The target is the putative HNH nuclease YajD from Clostridium beijerinckii: MKDTVLLLCRKWVVSIIAIYRKCSICGKKVEQYKKCECEITTRRDSYKEYKKHRQDKDRQRLYSSKTWIRLRDVMYRKFMALCIVCLLKDNKIVNATTVHHVIPTEDDDSRWLDESNLCCVCSRCHQLIHNQYESKNKKEIQNILFGLIKKFEKEYG

The starting design is a 66-residue minibinder: MTLEELIKEFAKENNVDYEDVKPMFEELYEAFEQMEDYSGGYYVSEKQKLKVIVRIAKKELKEAKQ

Predicted starting complex, target first:
């Protein structure tokens, strides 16, 4: 059991020099550290549409977005913009592209802004983590991620 | 402290040959420079870069000795 999980973690971190990812919106190849125009435009367009259709809830949702953006920036600084999976499992320096909720908000919304529930990961690790969340391995992967957060804090905090 | 000085200090402290560990330090430092080019404004201080690199190097050396 323990050995199988370790092998899965090693398989997650493929030693590739490639620094590109696919945009989740348009599917185009984008450098791992850059945002696709679709991601920028869609975010702007989505905000604009939301504002037009939701006068009563604009304030609440805007506060949530601003609060999240601020926390996300704090978390990027905390983790030095590094994917902690690549750093701690494979000794690799890889830029993080996502702040990941270890316990998703749909599973426990009380931890939505909990810093101990957040870590930085690259696009590849984030996709691999999501794939495991859809499997019977979800809790085991969550335990690994919490351990990595604590390990990062002890080594670099 | 420069990267060159760090490599020399690490080699001395861990009783390893400078030329054996130099490529690893250079590769790690290059990865940081590549990351900063694409990080969107999140910069890591030179001191923090060297701290991360030394910790990785120590882990790699420990694993190699096992």
């Amino acid at each position: 059991m323990k050995d199988t999980v370790l092998l899965l973690c090693r398989k997650w971190v493929v030693s590739i020099i490639a620094i590109y990812r696919k945009c989740s919106i348009c599917g185009k190849k984008v450098e791992q550290y850059k945002k696709c125009e679709c991601e920028i435009t869609t975010r702007r367009d989505s905000y604009k549409e939301y504002k037009k259709h939701r006068q009563d809830k604009d304030r609440q949702r805007l506060y949530s977005s601003k609060t999240w953006i601020r926390l996300r920036d704090v978390m990027y600084r905390k983790f030095m913009a590094l994917c902690i999976v690549c750093l701690l499992k494979d000794n690799k320096i890889v830029n993080a592209t996502t702040v990941h909720h270890v316990i998703p908000t749909e599973d426990d919304d009380s931890r939505w802004l909990d810093e101990s529930n957040l870590c930085c990961v690259c696009s590849r690790c984030h996709q691999l983590i999501h794939n495991q969340y859809e499997s019977k391995n979800k809790k085991e992967i969550q335990n690994i991620l919490f351990g990595l957060i604590k390990k990062f804090e002890k080594e670099y905090g | 402290m420069t990267l060159e000085e760090l490599i020399k200090e690490f080699a001395k402290e861990n009783n390893v040959d400078y030329e054996d560990v130099k490529p690893m330090f250079e590769e790690l430092y290059e990865a940081f420079e590549q990351m900063e080019d694409y990080s969107g404004g999140y910069y890591v201080s030179e001191k923090q870069k060297l701290k991360v690199i030394v910790r990785i190097a120590k882990k790699e050396l420990k694993e190699a000795k096992q």

The site centers on the target's hydrophobic loop residues M80, L82 and I93, with L87 and Y156 contributed by helices and the polar N91, N95 and E155 nearby. The binder's second helix lays L28, A31 and F32 against target I93, while its third places V52 on target M80 and Y156, and I56 on target L87, N91 and I93. The binder loop between them reaches target L82 and N95 through M35, and target D73 and Y76 through Y42. All structures and verdicts on binding here come from computation, not experiment. Each mutant is built on and compared with the best design so far, called the template.

The first mutant, F32L/M35I/V52S, ranks far worse than the start. Binder L32 hardly reaches target L82 and I93, I35 gives up target L82, and S52 loses target Y156 as the binder shifts. Shorter side chains and a polar serine probably cover this greasy surface poorly, though the three effects cannot be separated.

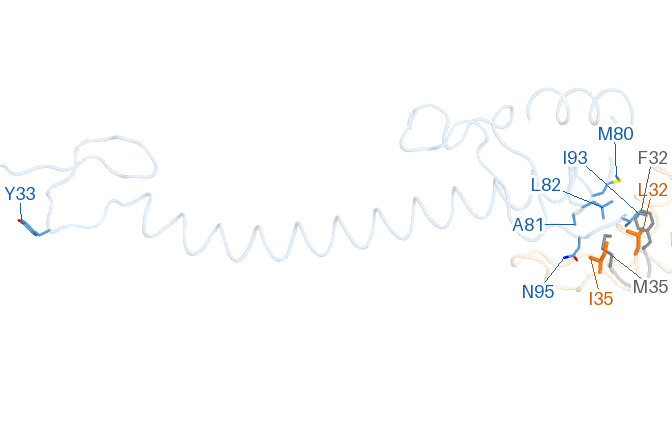
M35I and F32L near target L82, I93 and N95, with old side chains in gray, new ones in orange and target residues in blue. Dashes in these pictures mark polar contacts in a single prediction; the discussion ignores those that don't recur across predictions.

L28M/V54Y/R55N is computed to be favorable and becomes the template. Binder R55 hydrogen-bonds to the backbone of target E155, whereas the shorter N55 bonds to target Y156, and binder K51 takes over the E155 backbone. M28 keeps the contact with target I93, and Y54 has no steady partner. Sharing the polar contacts between two side chains may be what helps.

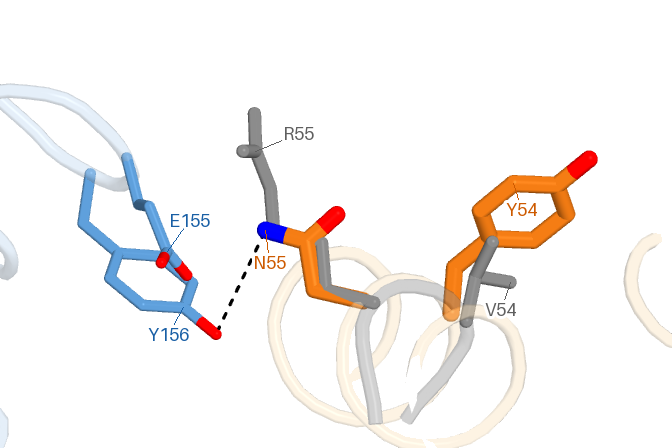
R55N and V54Y, shown with target E155 and Y156.

With K51R/V52G/I56V, the design ranks far worse, and no reliable binding mode emerges. In the template, V52 and I56 together cover target M80, L82, L87, I93 and Y156. Trimming both likely hollows out the center of the interface, and glycine also tends to destabilize a helix.

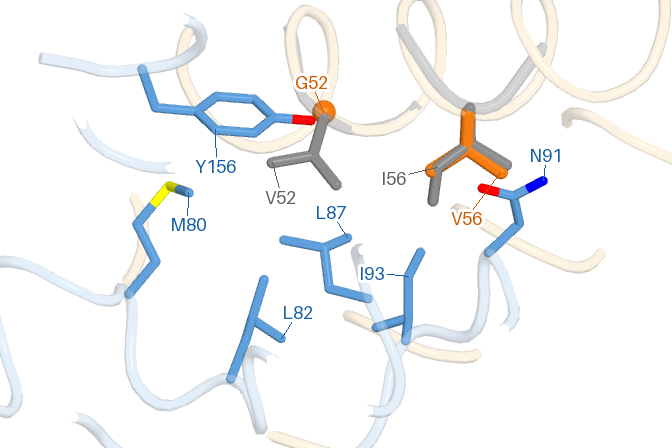
I56V and V52G overlaid on the template's pose, among target M80, L82, L87, I93 and Y156.

D17K/A31K/E36K ranks better, so all three lysines are carried forward. Like the alanine before it, K31 lies against target I93, plausibly using the hydrocarbon part of its chain. The K36 backbone gains a hydrogen bond to target N95, while K17 makes no steady contact. Binder Y38 also settles on target N95 and T97, and binder S39 on target Y76. A better-seated loop could contribute, as could the added positive charge.

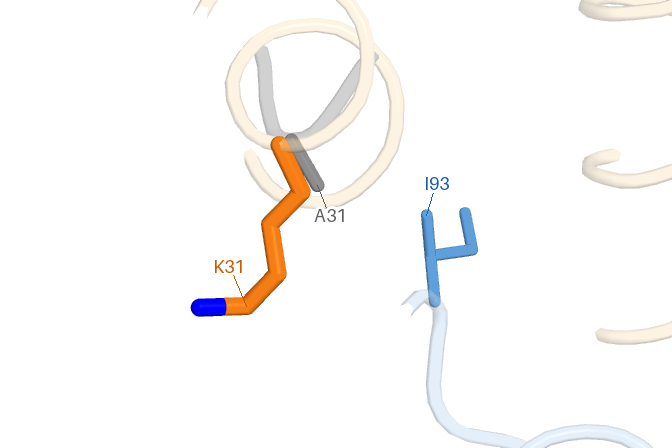
A31K beside target I93.

K36R/V52R/E60P is computed to be strongly unfavorable. R52 trades valine's hydrophobic packing for hydrogen bonds to target N95 and the M80 backbone. The binder docks differently, with P60 on target C9, W12 and V13 in place of the glutamate's bond to target N91. A long, charged side chain probably cannot fit the valine's space, and proline may distort the helix.

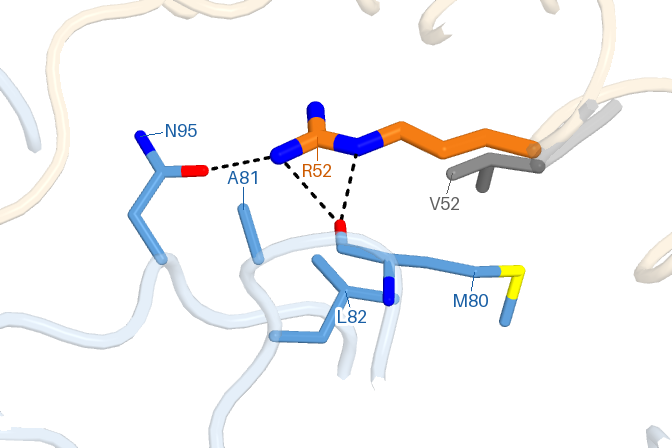
V52R near target M80, L82 and N95, with the old binder overlaid on the new pose.

Y38N/S39P/V44I leaves the ranking about the same, and the template stays. N38 only grazes target N95, P39 leaves target Y76, and I44 keeps the contact with target M80. Meanwhile binder Y43 picks up target D73, Y76 and R77, which suggests that this loop can exchange one set of contacts for another.

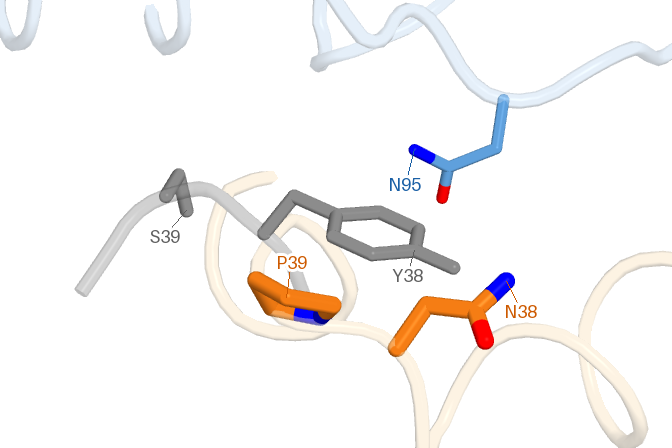
Y38N and S39P near target N95, with the old binder overlaid on the new pose.

N15G/E30S/Y43D also ranks level with the template. D43 forms a salt bridge with target R77 where the tyrosine has no steady partner, but binder Y38 moves from target N95 and T97 to R72. Positions 15 and 30 remain off the interface. An exposed salt bridge competes with water, which may explain why it buys so little.

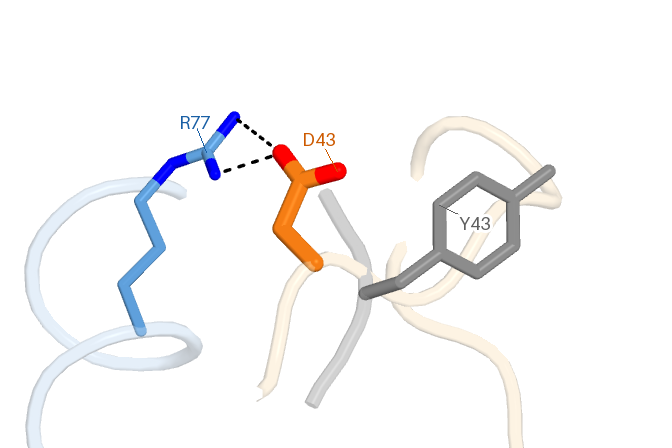
Y43D beside target R77.

For K8E/G40Y/Y43D, the computed effect is roughly neutral. Binder G40 only skims target D73, while Y40 hydrogen-bonds to target R72 and rests on target Y76. Neither E8 nor D43 holds a steady contact, and the bond from binder K36 to target N95 disappears. Gains and losses in the loop again seem to cancel.

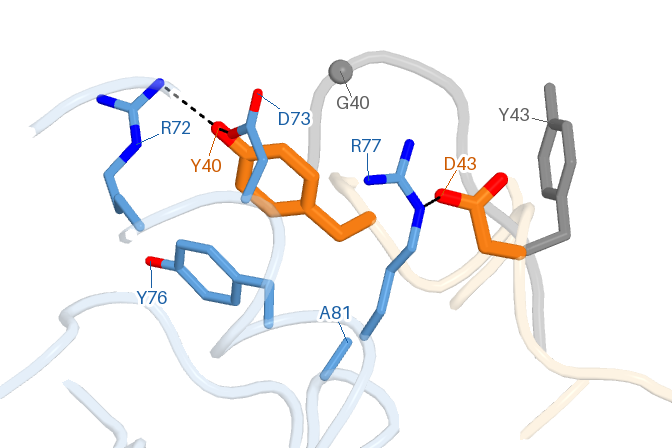
G40Y and Y43D with target R72, D73, Y76 and R77, the old binder overlaid on the new pose.

The mutant M35Y/K36Y/I56W ranks far worse. Binder M35 spans target A81, L82 and N95, but Y35 keeps only N95. W56 loses target L87, and a new hydrogen bond from Y36 to the backbone of target M80 does not rescue the design. The rigid rings probably cannot follow the surface as closely as methionine and isoleucine do.

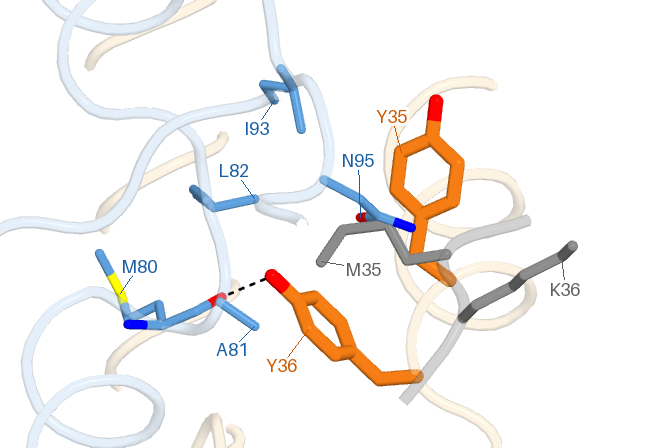
M35Y and K36Y near target M80, A81, L82 and N95.

F32N/K51M/I56N is computed to be highly unfavorable, and the binder cannot be placed with confidence. The template's F32 covers target L82 and I93, and its I56 covers target L87 and I93. Asparagine at both positions would have to shed water against side chains that offer no hydrogen bonds in return, a likely reason for the loss.

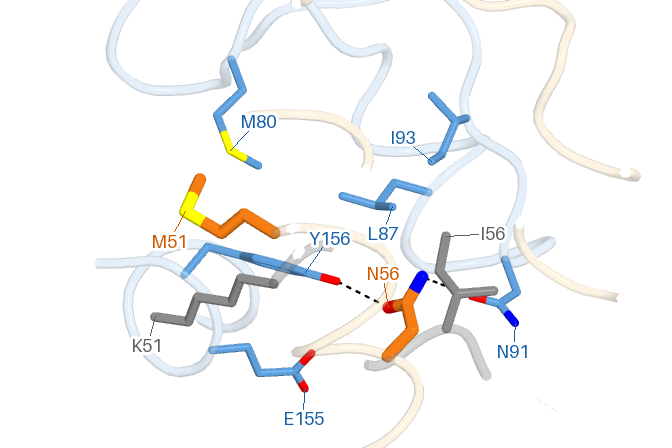
I56N and K51M with target L87, N91, I93, E155 and Y156.

E4K/E33L/Y38N makes no appreciable difference to the ranking. Positions 4 and 33 have no steady contact before or after, and N38 gives up the tyrosine's packing on target N95 and T97. Binder Y38 therefore looks dispensable, even though it sits at the interface.

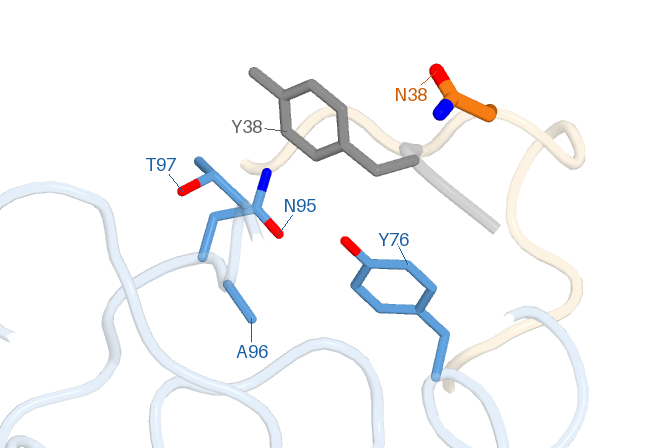
Y38N near target Y76, N95, A96 and T97.

K31S/K36E/Y42R ranks about the same and is not kept. S31 still touches target I93, E36 loses the backbone bond to target N95, and R42 scarcely reaches target R77. Binder Y43 moves onto target D73, Y76 and R77, perhaps compensating. Neither of these two lysines appears essential, although both arrived in an improved mutant.

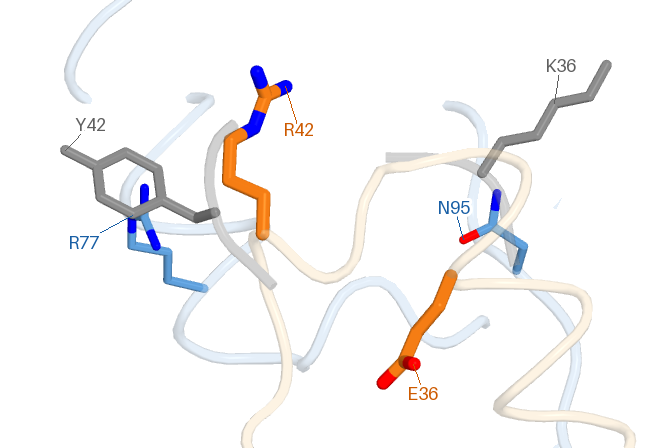
Y42R and K36E with target R77 and N95.

Introducing K59L/E60L/E63N makes the design rank far worse. In the template, K59 forms a salt bridge with target E155 despite the like charge of target K151 nearby, and E60 and E63 hydrogen-bond to target N91. The mutant loses these bonds and docks differently, with L60 on target C9 and W12. The polar end of this helix probably helps set the binder's orientation.

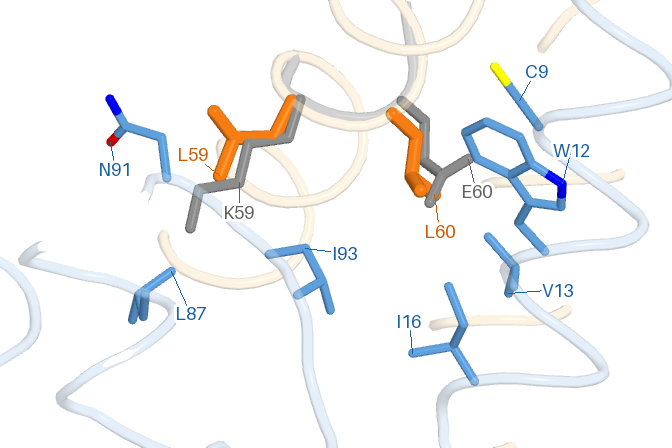
K59L and E60L with target C9, W12, N91 and I93, the old binder overlaid on the new pose.

K31N/M35F/I56Y is computed to be very unfavorable. F35 spreads over target L82, I93, V94 and N95 but leaves A81, while N31 loses target I93. Y56 no longer touches target L87, just as with tryptophan. That repetition suggests aromatic rings fit position 56 badly, although both mutants also put a ring at 35.

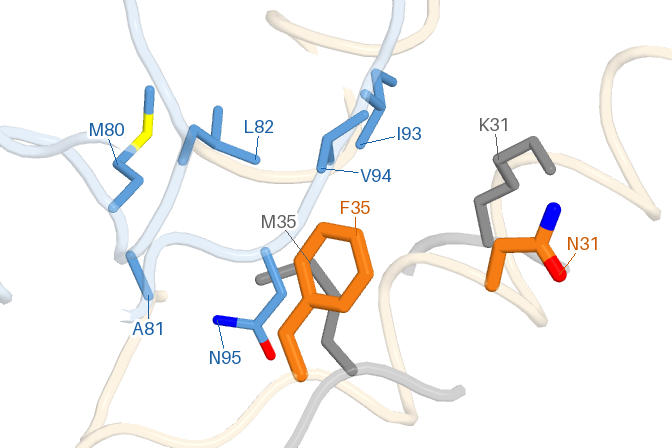
M35F and K31N near target A81, L82, I93, V94 and N95.

M35I/K51A/E60G ranks worse. I35 keeps target L82 and N95 and exchanges A81 for I93. A51 is nearly out of reach of target Y156, and G60 lacks the glutamate's hydrogen bond to target N91. Stripping side chains on both sides of the hydrophobic center plausibly accounts for the decline.

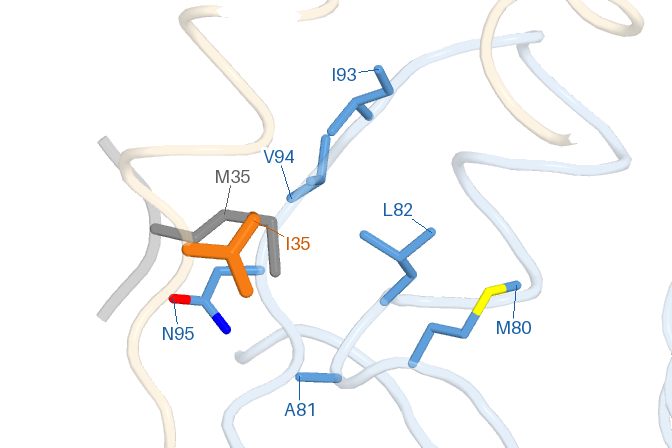
M35I among target A81, L82, I93 and N95.

The combination M35Q/K51I/V52W ranks far worse and yields no dependable model of the complex. Binder V52 normally nestles among target M80, L82, I93 and Y156, where tryptophan is probably too large. Together with the serine, glycine and arginine mutants, this points to a need for a compact hydrophobic residue, though each carries other substitutions.

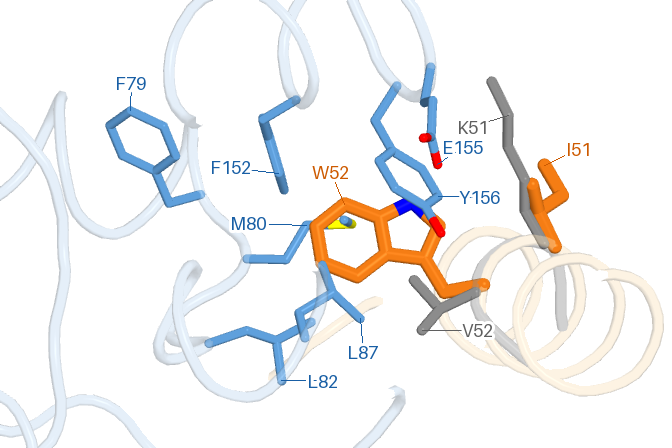
V52W and K51I overlaid on the template's pose, near target M80, L82, E155 and Y156.

M35Y/I56L/E60D is computed to be unfavorable. L56 preserves isoleucine's contacts with target L87, N91 and I93, but Y35 slides from target A81 and L82 to I93 and V94, and the shorter D60 hardly reaches target N91. Keeping an aliphatic residue at 56 may be why the loss is smaller than when M35Y accompanies I56W.

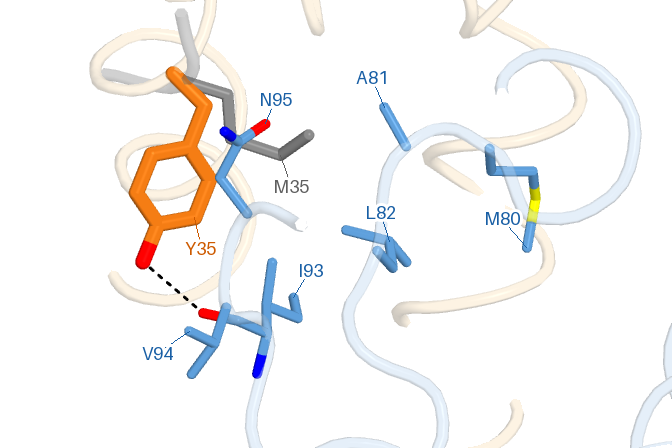
M35Y near target A81, L82, I93, V94 and N95.

K51Q/I56M/E60D ranks worse as well. Q51 stays on target Y156 and bonds to the E155 backbone, M56 keeps isoleucine's partners and adds target K92, and D60 retains the bond to target N91. These contacts do not explain the result, although binder M28 and V52 both lose target I93, hinting at looser central packing.

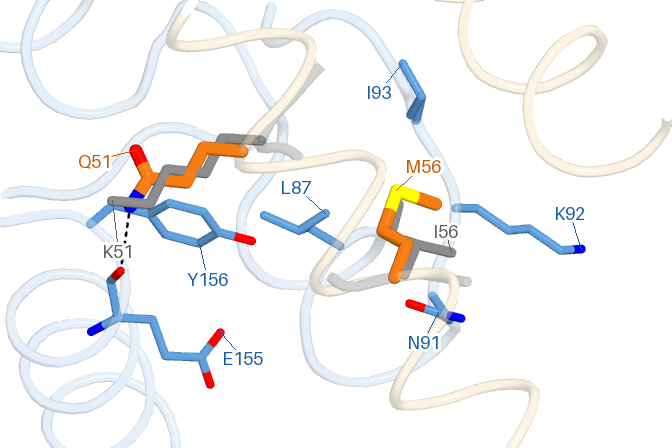
I56M and K51Q with target L87, N91, K92, I93, E155 and Y156.

G40H/Q48F/E60H is computed to be strongly unfavorable. F48 extends the glutamine's contact with target M80 to L82, F152 and Y156, and H40 gains target Y76. However, H60 loses the hydrogen bond to target N91, and binder K36 loses its bond to target N95. The phenylalanine may crowd the center, or the missing bonds may outweigh its extra packing.

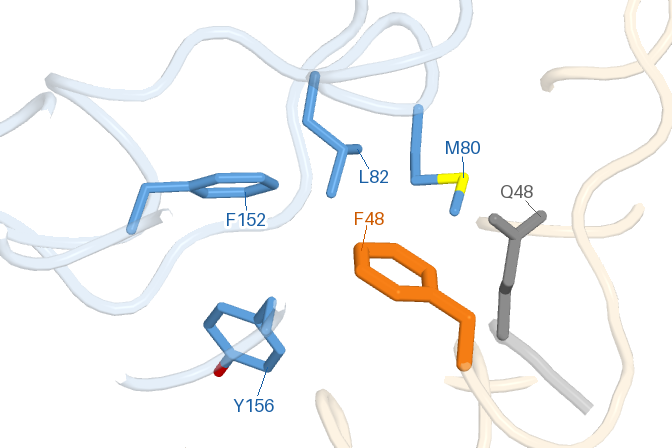
Q48F among target M80, L82, F152 and Y156.

The best design overall carries L28M, V54Y and R55N together with D17K, A31K and E36K. It ranks better than the start, and its interface is predicted with confidence: MTLEELIKEFAKENNVKYEDVKPMFEEMYEKFEQMKDYSGGYYVSEKQKLKVIYNIAKKELKEAKQ

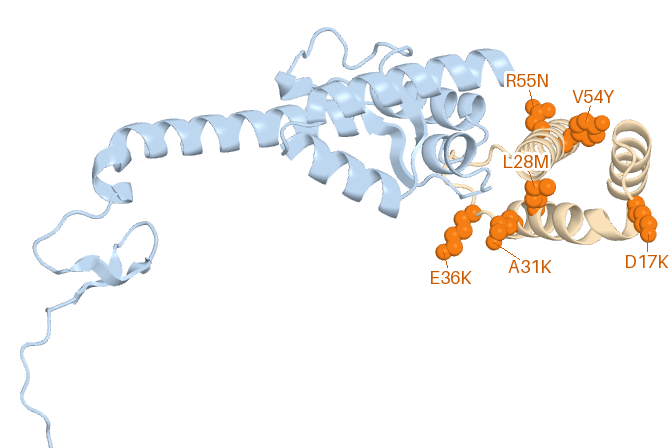
The whole final complex, with the target in pale blue, the binder in pale orange and the side chains that differ from the start as orange spheres.

For this target, the predictions favor a closely fitted hydrophobic center over M80, L82, L87, I93 and Y156. On the binder, that means an aromatic F32, a flexible M35, a compact V52 and a branched aliphatic I56. Every mutant that alters any of them ranks worse, though none tests a substitution alone.

Around that center, the predictions favor polar side chains with the reach to meet their partners: binder N55 and K51 at target Y156, binder K59 at target E155, and binder E60 and E63 at target N91. Binder position 31 and the loop positions tried from 36 to 44 are more tolerant, and new contacts there do not reliably improve predicted binding. The changes to avoid are shrinking the central residues or making them polar, adding bulky rings at 35, 52 or 56 and possibly 48, and giving up the polar contacts at the end of the third helix.